# Mutating a nanobody against a Phaeodactylibacter protein

The target is a nucleotidyltransferase domain-containing protein from Phaeodactylibacter.

Target sequence: MERVEFNGIPERVKAKVAEVDAEARVILFGSRARGDHKSDSDWDFLIITRQKVSPSIYNKIGALLYDIELDAEQIISYIIENEDTWHKYQESELYKYVKEEGIEVFVSKAA

Starting nanobody, numbered sequentially like the target: EVQLVESGGGVVQPGGSLRLSCVASRIPFPIYTMAWYRQTPGNQRDWLATISSRGFTRYADSVKGRFTVSRDNAKNTVYLQMNSLRPEDTALYYCRDNIFKYWGQGTLVTVSS

Folding the sequences together gives this model.
Amino acid sequence: MERVEFNGIPERVKAKVAEVDAEARVILFGSRARGDHKSDSDWDFLIITRQKVSPSIYNKIGALLYDIELDAEQIISYIIENEDTWHKYQESELYKYVKEEGIEVFVSKAA
Amino acid sequence: EVQLVESGGGVVQPGGSLRLSCVASRIPFPIYTMAWYRQTPGNQRDWLATISSRGFTRYADSVKGRFTVSRDNAKNTVYLQMNSLRPEDTALYYCRDNIFKYWGQGTLVTVSS
């Protein structure tokens, strides 16, 4: 289920991540994906990239998402994983959370 | 494995101050949102404050204006500065990683007159 909140946070995150990696997947998880969040709950995202995960990609994406945090006054929690290595962690707790409750964010190019 | 270690708890008089620390290891700390919680016996853990990887913060109404969360990414450490402490602030204080949902073991704060 796609959740569209006031300000469209998941779509904004996807759009900013796409500036760094147009093929990256953005997956919402946590209470916002489950629908049992509180108004002060953070937004949890897994970002799966085809690029090497490095301090450089974290800095680029981090700066872009921080702009959203300031504008929307919302906490955005995220982790960046590489597409090839992410599948190796099928038994991890994070993988299980994402598998059970994750919602992949799709963004229309109508803008 | 992610490891969170809180410290800085102790006994303080009402009106006093303490600074708690949470040192994170085995994670790329600067990218994680971290939070502080507290727990009294017989109750659920209460959320106090959250800090994003780049320093955006949110506070529970009960501590707003008295507590300040901050981070030093070079030291993989998050801090909770607690001012104007009251007896009802007596609790076990935990830090939490909001991505992997790991908890530290806690540090005890006692505010007694």
């Amino acid at each position: 289920m796609e959740r569209v909140e006031f300000n469209g946070i998941p779509e904004r995150v996807k759009a900013k991540v796409a500036e760094v990696d147009a093929e990256a997947r953005v997956i919402l998880f946590g209470s916002r994906a489950r629908g049992d969040h509180k108004s002060d709950s953070d937004w949890d995202f897994l970002i799966i990239t085809r690029q090497k995960v490095s301090p450089s990609i974290y800095n680029k994406i981090g700066a872009l998402l921080y702009d959203i945090e300031l504008d929307a006054e919302q906490i955005i929690s995220y982790i960046i994983e590489n597409e090839d290595t992410w599948h190796k962690y099928q038994e991890s707790e994070l993988y299980k959370y994402v598998k059970e409750e994750g919602i992949e964010v799709f963004v229309s190019k109508a803008a | 494995e992610v490891q969170l270690v809180e410290s800085g708890g102790g006994v303080v008089q009402p009106g006093g101050s303490l600074r708690l620390s949470c040192v994170a290891s085995r994670i790329p700390f600067p990218i994680y949102t971290m939070a502080w919680y507290r727990q009294t016996p017989g109750n659920q853990r209460d959320w106090l404050a959250t800090i994003s990887s780049r320093g955006f913060t949110r506070y529970a109404d009960s501590v707003k204006g008295r507590f300040t969360v901050s981070r030093d990414n070079a030291k993989n450490t998050v801090y909770l500065q607690m001012n104007s402490l009251r007896p009802e602030d007596t609790a076990l204080y935990y830090c939490r990683d909001n991505i992997f949902k790991y908890w530290g073991q806690g540090t005890l704060v006692t505010v007694s007159s």

All structures and binding outcomes here are computer predictions, not measurements.

Design 1. The binder's T57, in CDR2, grazes target I75, while its I99, in CDR3, rests against target S77, Y78, I79 and L94. How does T57I/I99K compare with the starting sequence, our first incumbent?

Prediction: It ranks far worse. I57 still only grazes I75. K99 forms a salt bridge with target E81 but keeps only I79 of its old partners, and binder F100 loses L94. A charge is probably a poor trade for this largely hydrophobic packing.

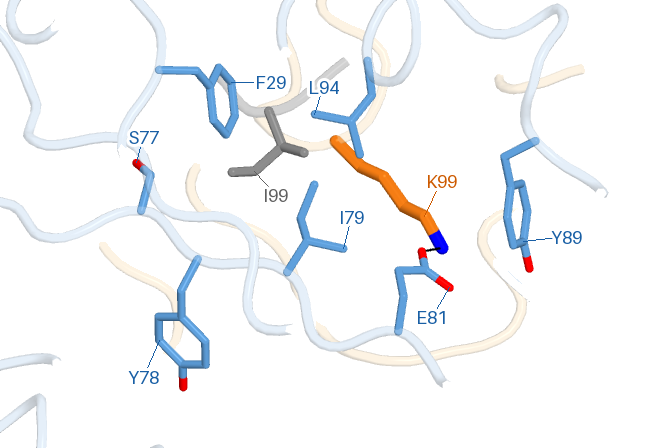
I99K beside target S77, Y78, I79, E81 and L94, with the old side chain gray, the new one orange and target residues blue. The close-ups each come from a single predicted structure, whose polar contacts are dashed; the description keeps to bonds found in a majority of the models.

Design 2. The binder's F56, in CDR2, lies against target E69, L70, E73, Q74 and I75. What does F56L/I99V do, shrinking both it and I99?

Prediction: The pair is predicted to weaken binding. L56 retains only E69 and I75, and V99 only I79. Both stay hydrophobic, so size and shape seem to matter too, though the cost cannot be split between them.

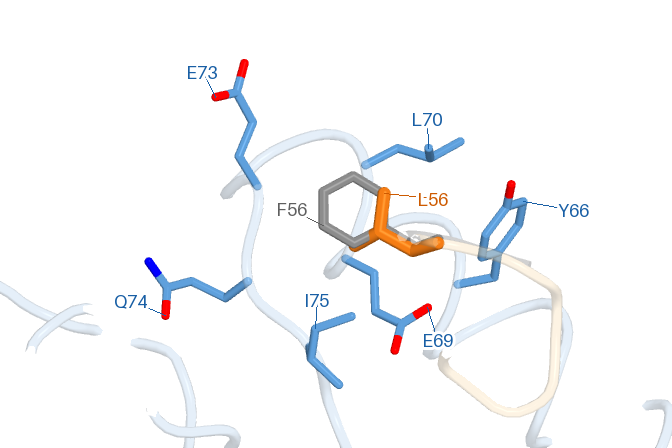
F56L near target E69, L70, E73, Q74 and I75.

Design 3. Binder F56 touches the target's acidic E69 and E73, and binder I99 reaches target I79 and L94. How does F56R/I99L fare?

Prediction: It is far less likely to bind, by the model. No reliable pose emerges, so contacts cannot show whether the new charge, leucine's different branching or both are responsible.

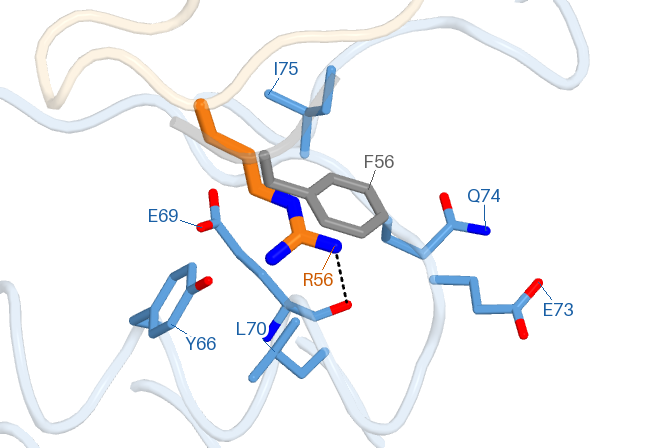
F56R with target E69, L70, E73 and I75.

Design 4. In CDR1, binder Y32 leans on target I79, while binder F56 covers the patch around target L70 and I75. What follows from Y32R/F56K?

Prediction: This design ranks far below the incumbent, and its placement is uncertain. Swapping aromatic rings for flexible, charged chains may sacrifice packing at either site.

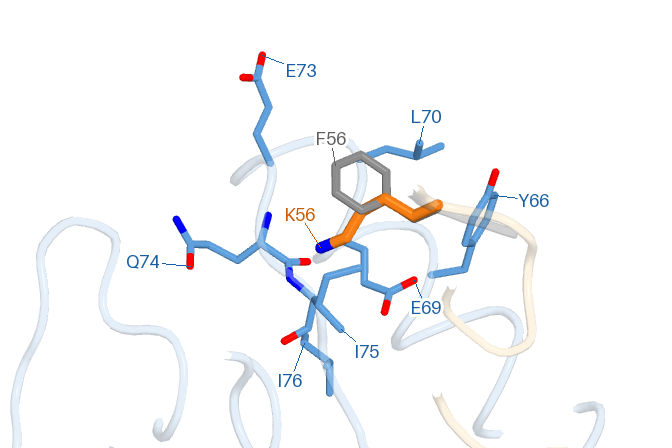
F56K laid onto the earlier design's pose, near target E69, L70, E73 and I75.

Design 5. What if F56H/T57V puts a smaller, more polar ring on the target's L70 and I75 patch and a valine where binder T57 brushes I75?

Prediction: The pair is predicted to be harmless but no help, so the incumbent stays. H56 holds target E69, L70 and I75 and adds Y66, while giving up E73 and Q74. V57 remains marginal. A flat ring may be what this patch needs.

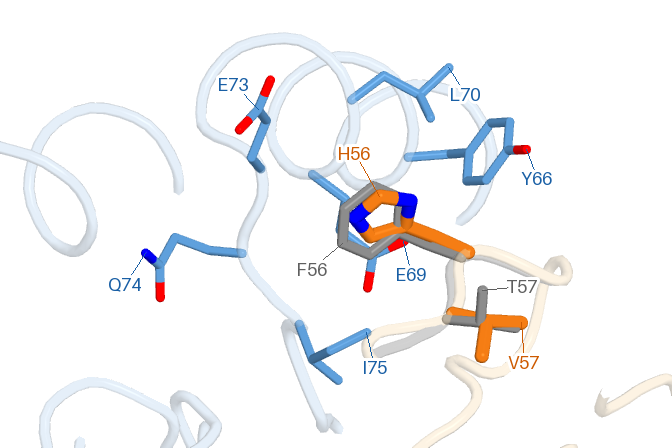
F56H/T57V near target Y66, E69, L70 and I75.

Design 6. Binder T33, in CDR1, hydrogen-bonds to target S77, and binder R54, in CDR2, lies along the target helix at G62, A63 and Y66. What is the effect of T33M/R54S?

Prediction: Binding is predicted to be much weaker, with no dependable pose. Methionine lacks threonine's hydroxyl and serine lacks arginine's reach, so either could be at fault.

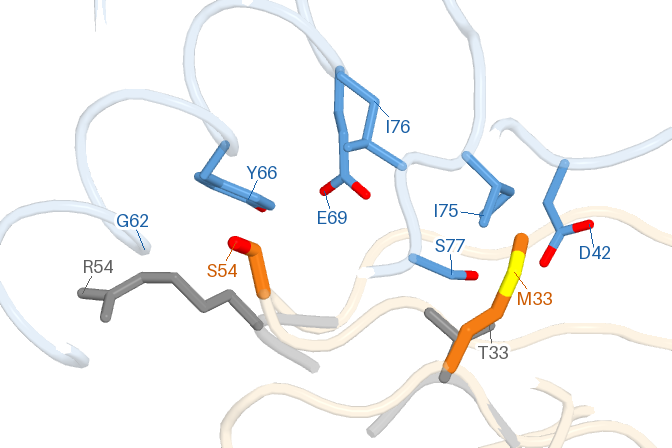
T33M/R54S laid onto the earlier design's pose, with target G62, Y66 and S77.

Design 7. What happens when Y32N alone replaces the binder ring that touches target I79?

Prediction: It ranks better and becomes the incumbent. N32 sits against target Y78 and hydrogen-bonds to its backbone. Elsewhere, binder R58 gains a bond to the target's D40 backbone as binder W47 leaves D40. A short amide plausibly suits this strand because it can pair with an exposed backbone group.

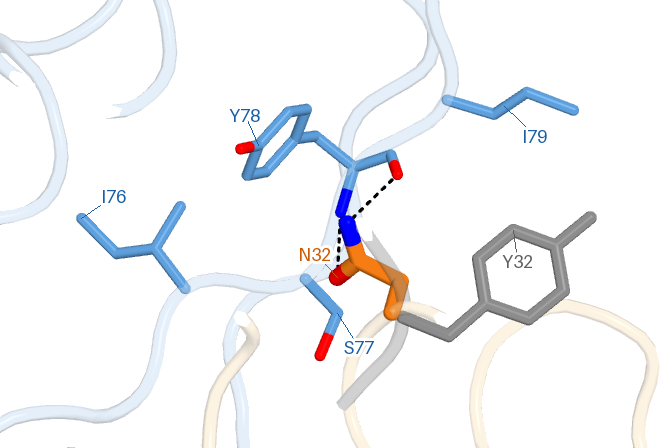
Y32N beside target S77, Y78 and I79.

Design 8. Binder F29, in CDR1, only skims target Y58, E81 and Y89. Binder K101, in CDR3, touches target Y97 and forms a salt bridge with D44. How does F29R/K101R rank?

Prediction: It is predicted to bind more tightly, and both mutations join Y32N in the incumbent. R29 lies against target I79 and forms a salt bridge with E81. R101 keeps Y97 and now pairs with target E101, despite the like charge of target R34 nearby. Either new pairing could account for the gain.

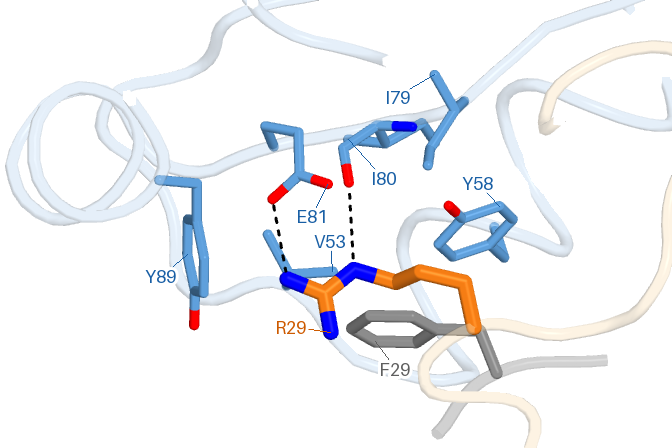
F29R with target Y58, I79, E81 and Y89.

Design 9. Binder R54 now hydrogen-bonds to the target backbone at N59 and G62, besides lying on G62, A63 and Y66. What does R54G do?

Prediction: The mutation is predicted to be harmful. G54 makes only a glancing contact with Y66, and binder R58 slips off target I75. Without a side chain, this position apparently cannot hold the helix.

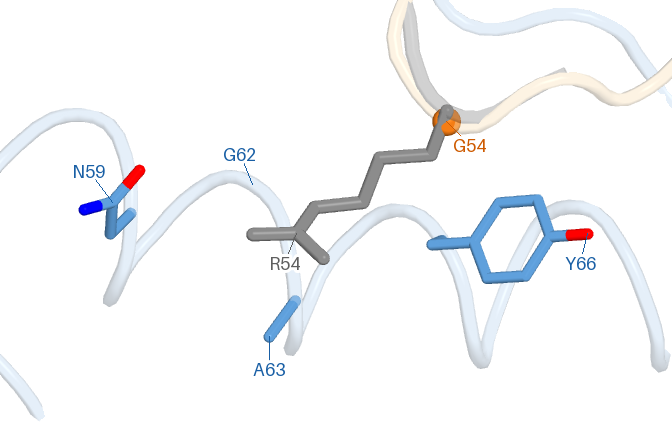
R54G facing target N59, G62, A63 and Y66.

Design 10. Binder R101 touches target Y97, pairs with E101 and sits close to the positive R34. How does R101W compare?

Prediction: It ranks far worse. W101 finds no lasting contact, and binder T33 and R54 each lose an interaction too. The salt bridge and Y97 packing seem to matter more than any repulsion from R34.

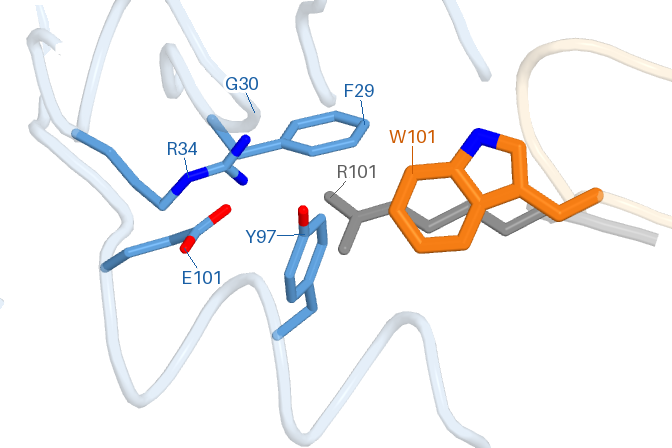
R101W near target R34, Y97 and E101.

Design 11. Binder T50, in CDR2, touches target I75, while binder Y102, in CDR3, has no persistent partner. What comes of T50K/Y102L?

Prediction: The design is more likely to bind, by the model, and becomes the incumbent with both mutations. K50 keeps I75, hydrogen-bonds to the target's D40 backbone and forms a salt bridge with D42. L102 still makes no lasting contact. Lysine reaching this acidic loop is the likelier cause, although it is not tested alone.

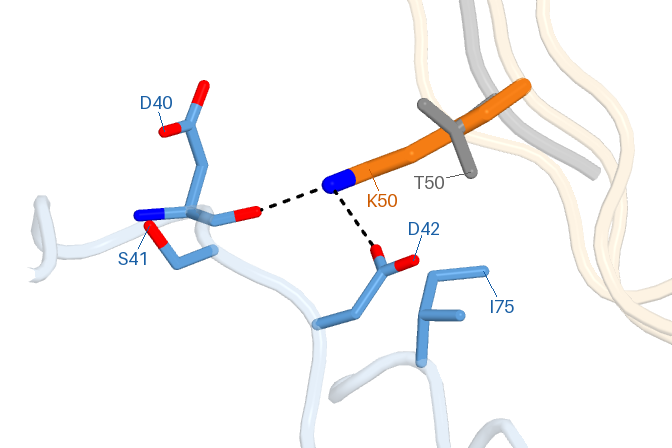
T50K with target D40, S41, D42 and I75.

Design 12. Binder T33 touches target I75 and hydrogen-bonds to S77, and binder F56 covers target L70, E73, Q74 and I75. What does T33A/F56R bring?

Prediction: Binding is predicted to weaken greatly. A33 touches S77 but cannot make the side-chain hydrogen bond. R56 bonds to the Q74 backbone and contacts E69, E73 and I75, yet loses L70 and forms no salt bridge. The missing hydroxyl and missing ring are both plausible costs.

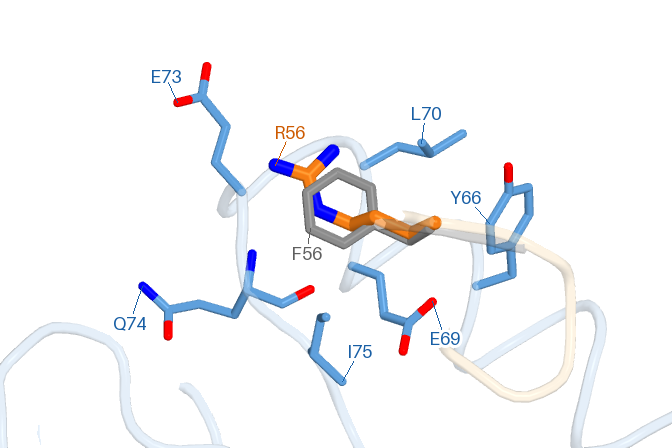
F56R among target E69, L70, E73, Q74 and I75.

Design 13. Binder R29 now rests on target V53, Y58 and I79 and pairs with E81, while binder P30 touches Y58. How does R29Y/P30G fare?

Prediction: It ranks below the incumbent. Y29 bonds to the target's V53 backbone and lies along V53, S54, P55 and Y58, abandoning I79 and E81. G30 has no stable contact. The new packing apparently fails to repay these losses, and glycine may also loosen the loop.

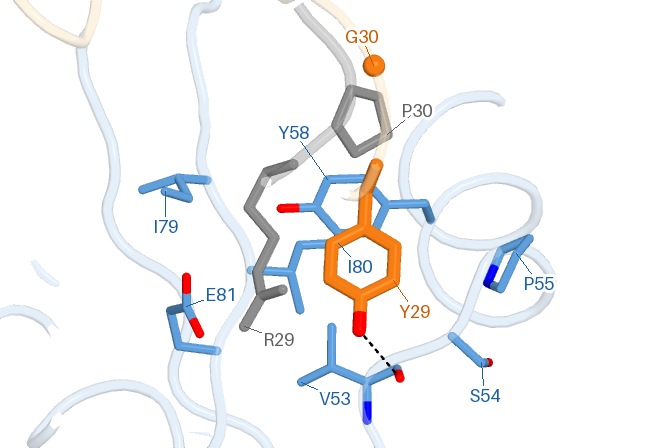
R29Y/P30G near target V53, P55, Y58 and E81.

Design 14. Binder K50 engages target D40, D42 and I75, while binder G55, in CDR2, brushes target Y66. What is expected of K50S/G55A?

Prediction: Weaker binding is predicted. S50 loses the acidic loop and hardly reaches I75, and A55 has no regular partner. This fits a need for length and positive charge at 50, though alanine may contribute to the drop.

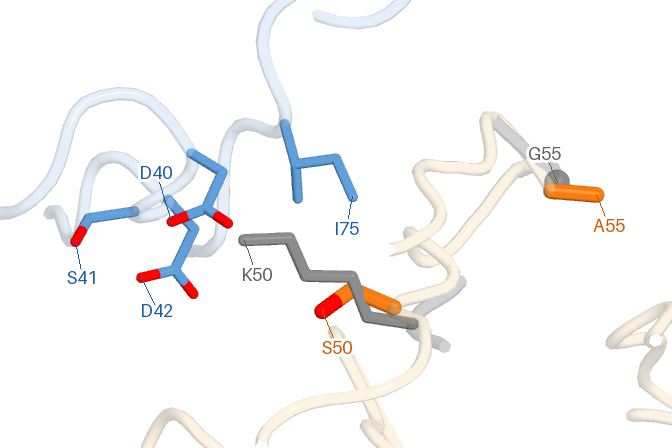
K50S/G55A with target D40, D42 and I75.

Design 15. Binder R58, in CDR2, touches target I75 and hydrogen-bonds to the backbone of E73. What does R58Y change?

Prediction: The design ranks far worse. The tyrosine keeps I75 but loses the hydrogen bond. That suggests arginine's flexible, hydrogen-donating tip is important here and packing alone is insufficient.

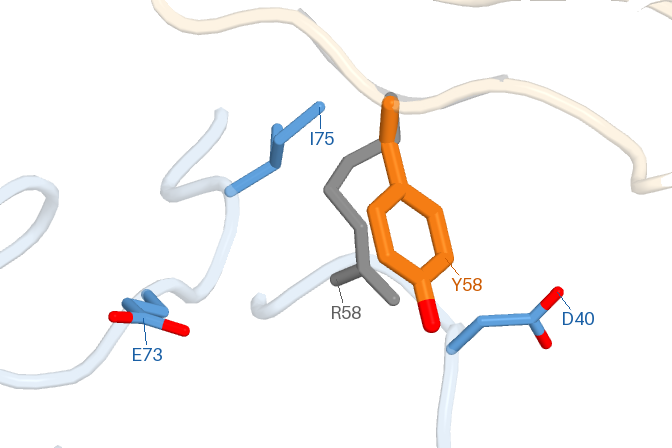
R58Y beside target D40, E73 and I75.

Design 16. Binder S52, in CDR2, hydrogen-bonds to target E69 and touches I75. Binder N98, in CDR3, hydrogen-bonds to target D42. How does S52Y/N98R do?

Prediction: By the model, it is much less likely to bind, and no trustworthy pose is found. Both replacements are far bulkier and may crowd sites suited to small polar residues.

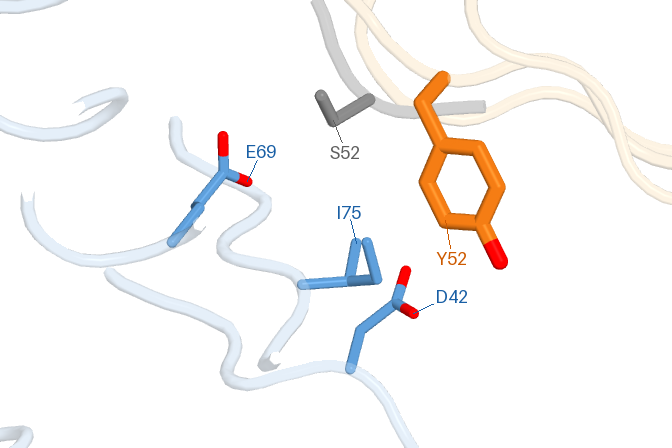
S52Y near target D42, E69 and I75.

Design 17. Binder R54 lies across target G62, A63 and Y66. What happens with the hydrophobic substitution R54L?

Prediction: It is predicted to bind more weakly. L54 keeps G62 and Y66 but misses A63. Like glycine and serine, leucine lacks arginine's reach and charged tip, which may be what this helix favors.

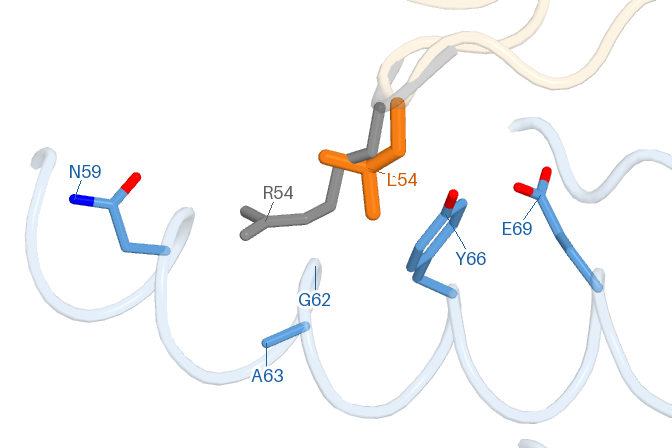
R54L against target G62, A63 and Y66.

Design 18. Binder R29 spans target V53, Y58 and I79 and pairs with E81. What is the effect of R29L alone?

Prediction: It ranks worse. L29 retains only Y58, and binder R58 loses target I75. This isolates a benefit of arginine over leucine, probably from packing and charge pairing together, which phenylalanine and tyrosine also fail to combine.

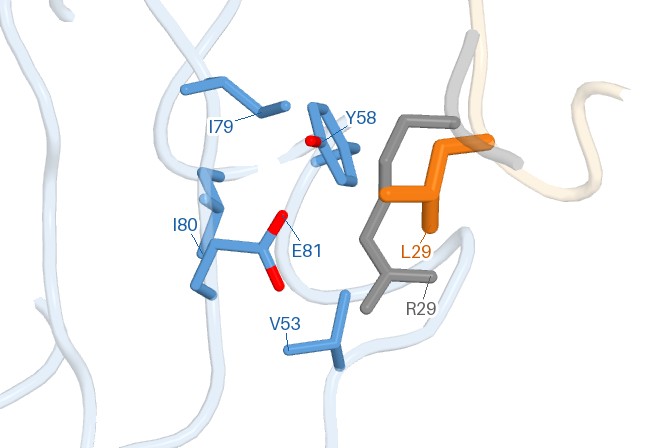
R29L with target V53, Y58, I79 and E81.

Design 19. Binder P30 rests on target Y58, and binder G55 just reaches target Y66. Where does P30Y/G55H rank?

Prediction: It falls far below the incumbent. Neither new ring settles on the target. Binder I31 and I99 gain contacts, but binder R29 loses target I79 and E81, and binder N32 loses S77. Replacing proline or glycine may reshape the loops and displace their neighbors.

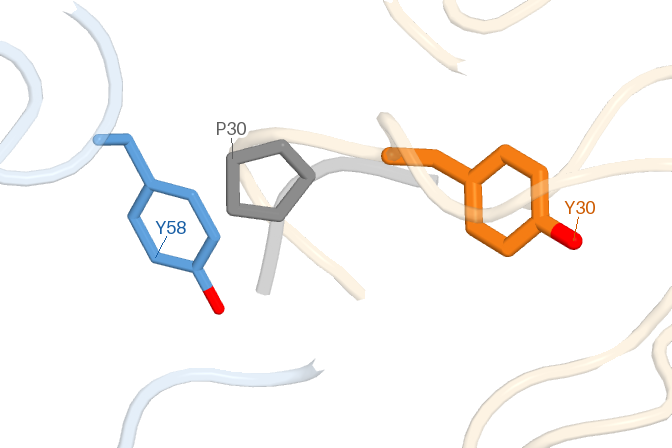
P30Y near target Y58.

The best design overall is design 11, carrying F29R/Y32N/T50K/K101R/Y102L. It ranks far better than the start, and its interface is predicted with confidence.

Final sequence: EVQLVESGGGVVQPGGSLRLSCVASRIPRPINTMAWYRQTPGNQRDWLAKISSRGFTRYADSVKGRFTVSRDNAKNTVYLQMNSLRPEDTALYYCRDNIFRLWGQGTLVTVSS

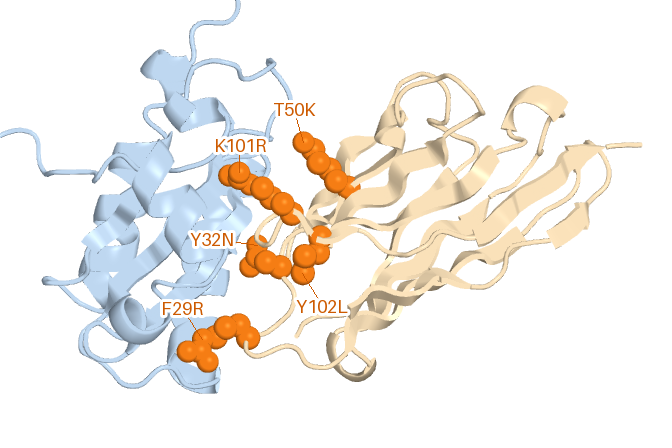
The final complex, with the target pale blue, the binder pale orange and side chains that differ from the start as orange spheres.

The predictions favor a binder that covers the target from I75 to I79 with both packing and hydrogen bonds. Binder I99 and F100 supply hydrophobic contact with target I79 and L94, and a ring at binder 56, phenylalanine or perhaps histidine, covers target L70 and I75. Small polar binder residues provide hydrogen bonds: N32 and S53 to target Y78, T33 to S77, S52 to E69 and N98 to D42.

Around this center, the model favors long, positive side chains that pack while their tips reach a partner. Binder R29 pairs with target E81, K50 with D42, R101 with E101 and R58 with the E73 backbone, while binder R54 lies along the helix at G62 to Y66.

The predictions argue against trading those basic residues for short or hydrophobic ones. On the less certain evidence of paired mutations, they also disfavor positive charge at binder 56 or 99, bulk at 52 or 98, and replacing P30, T33, G55 or I99. Positive charge seems to help only where it preserves the packing beneath it.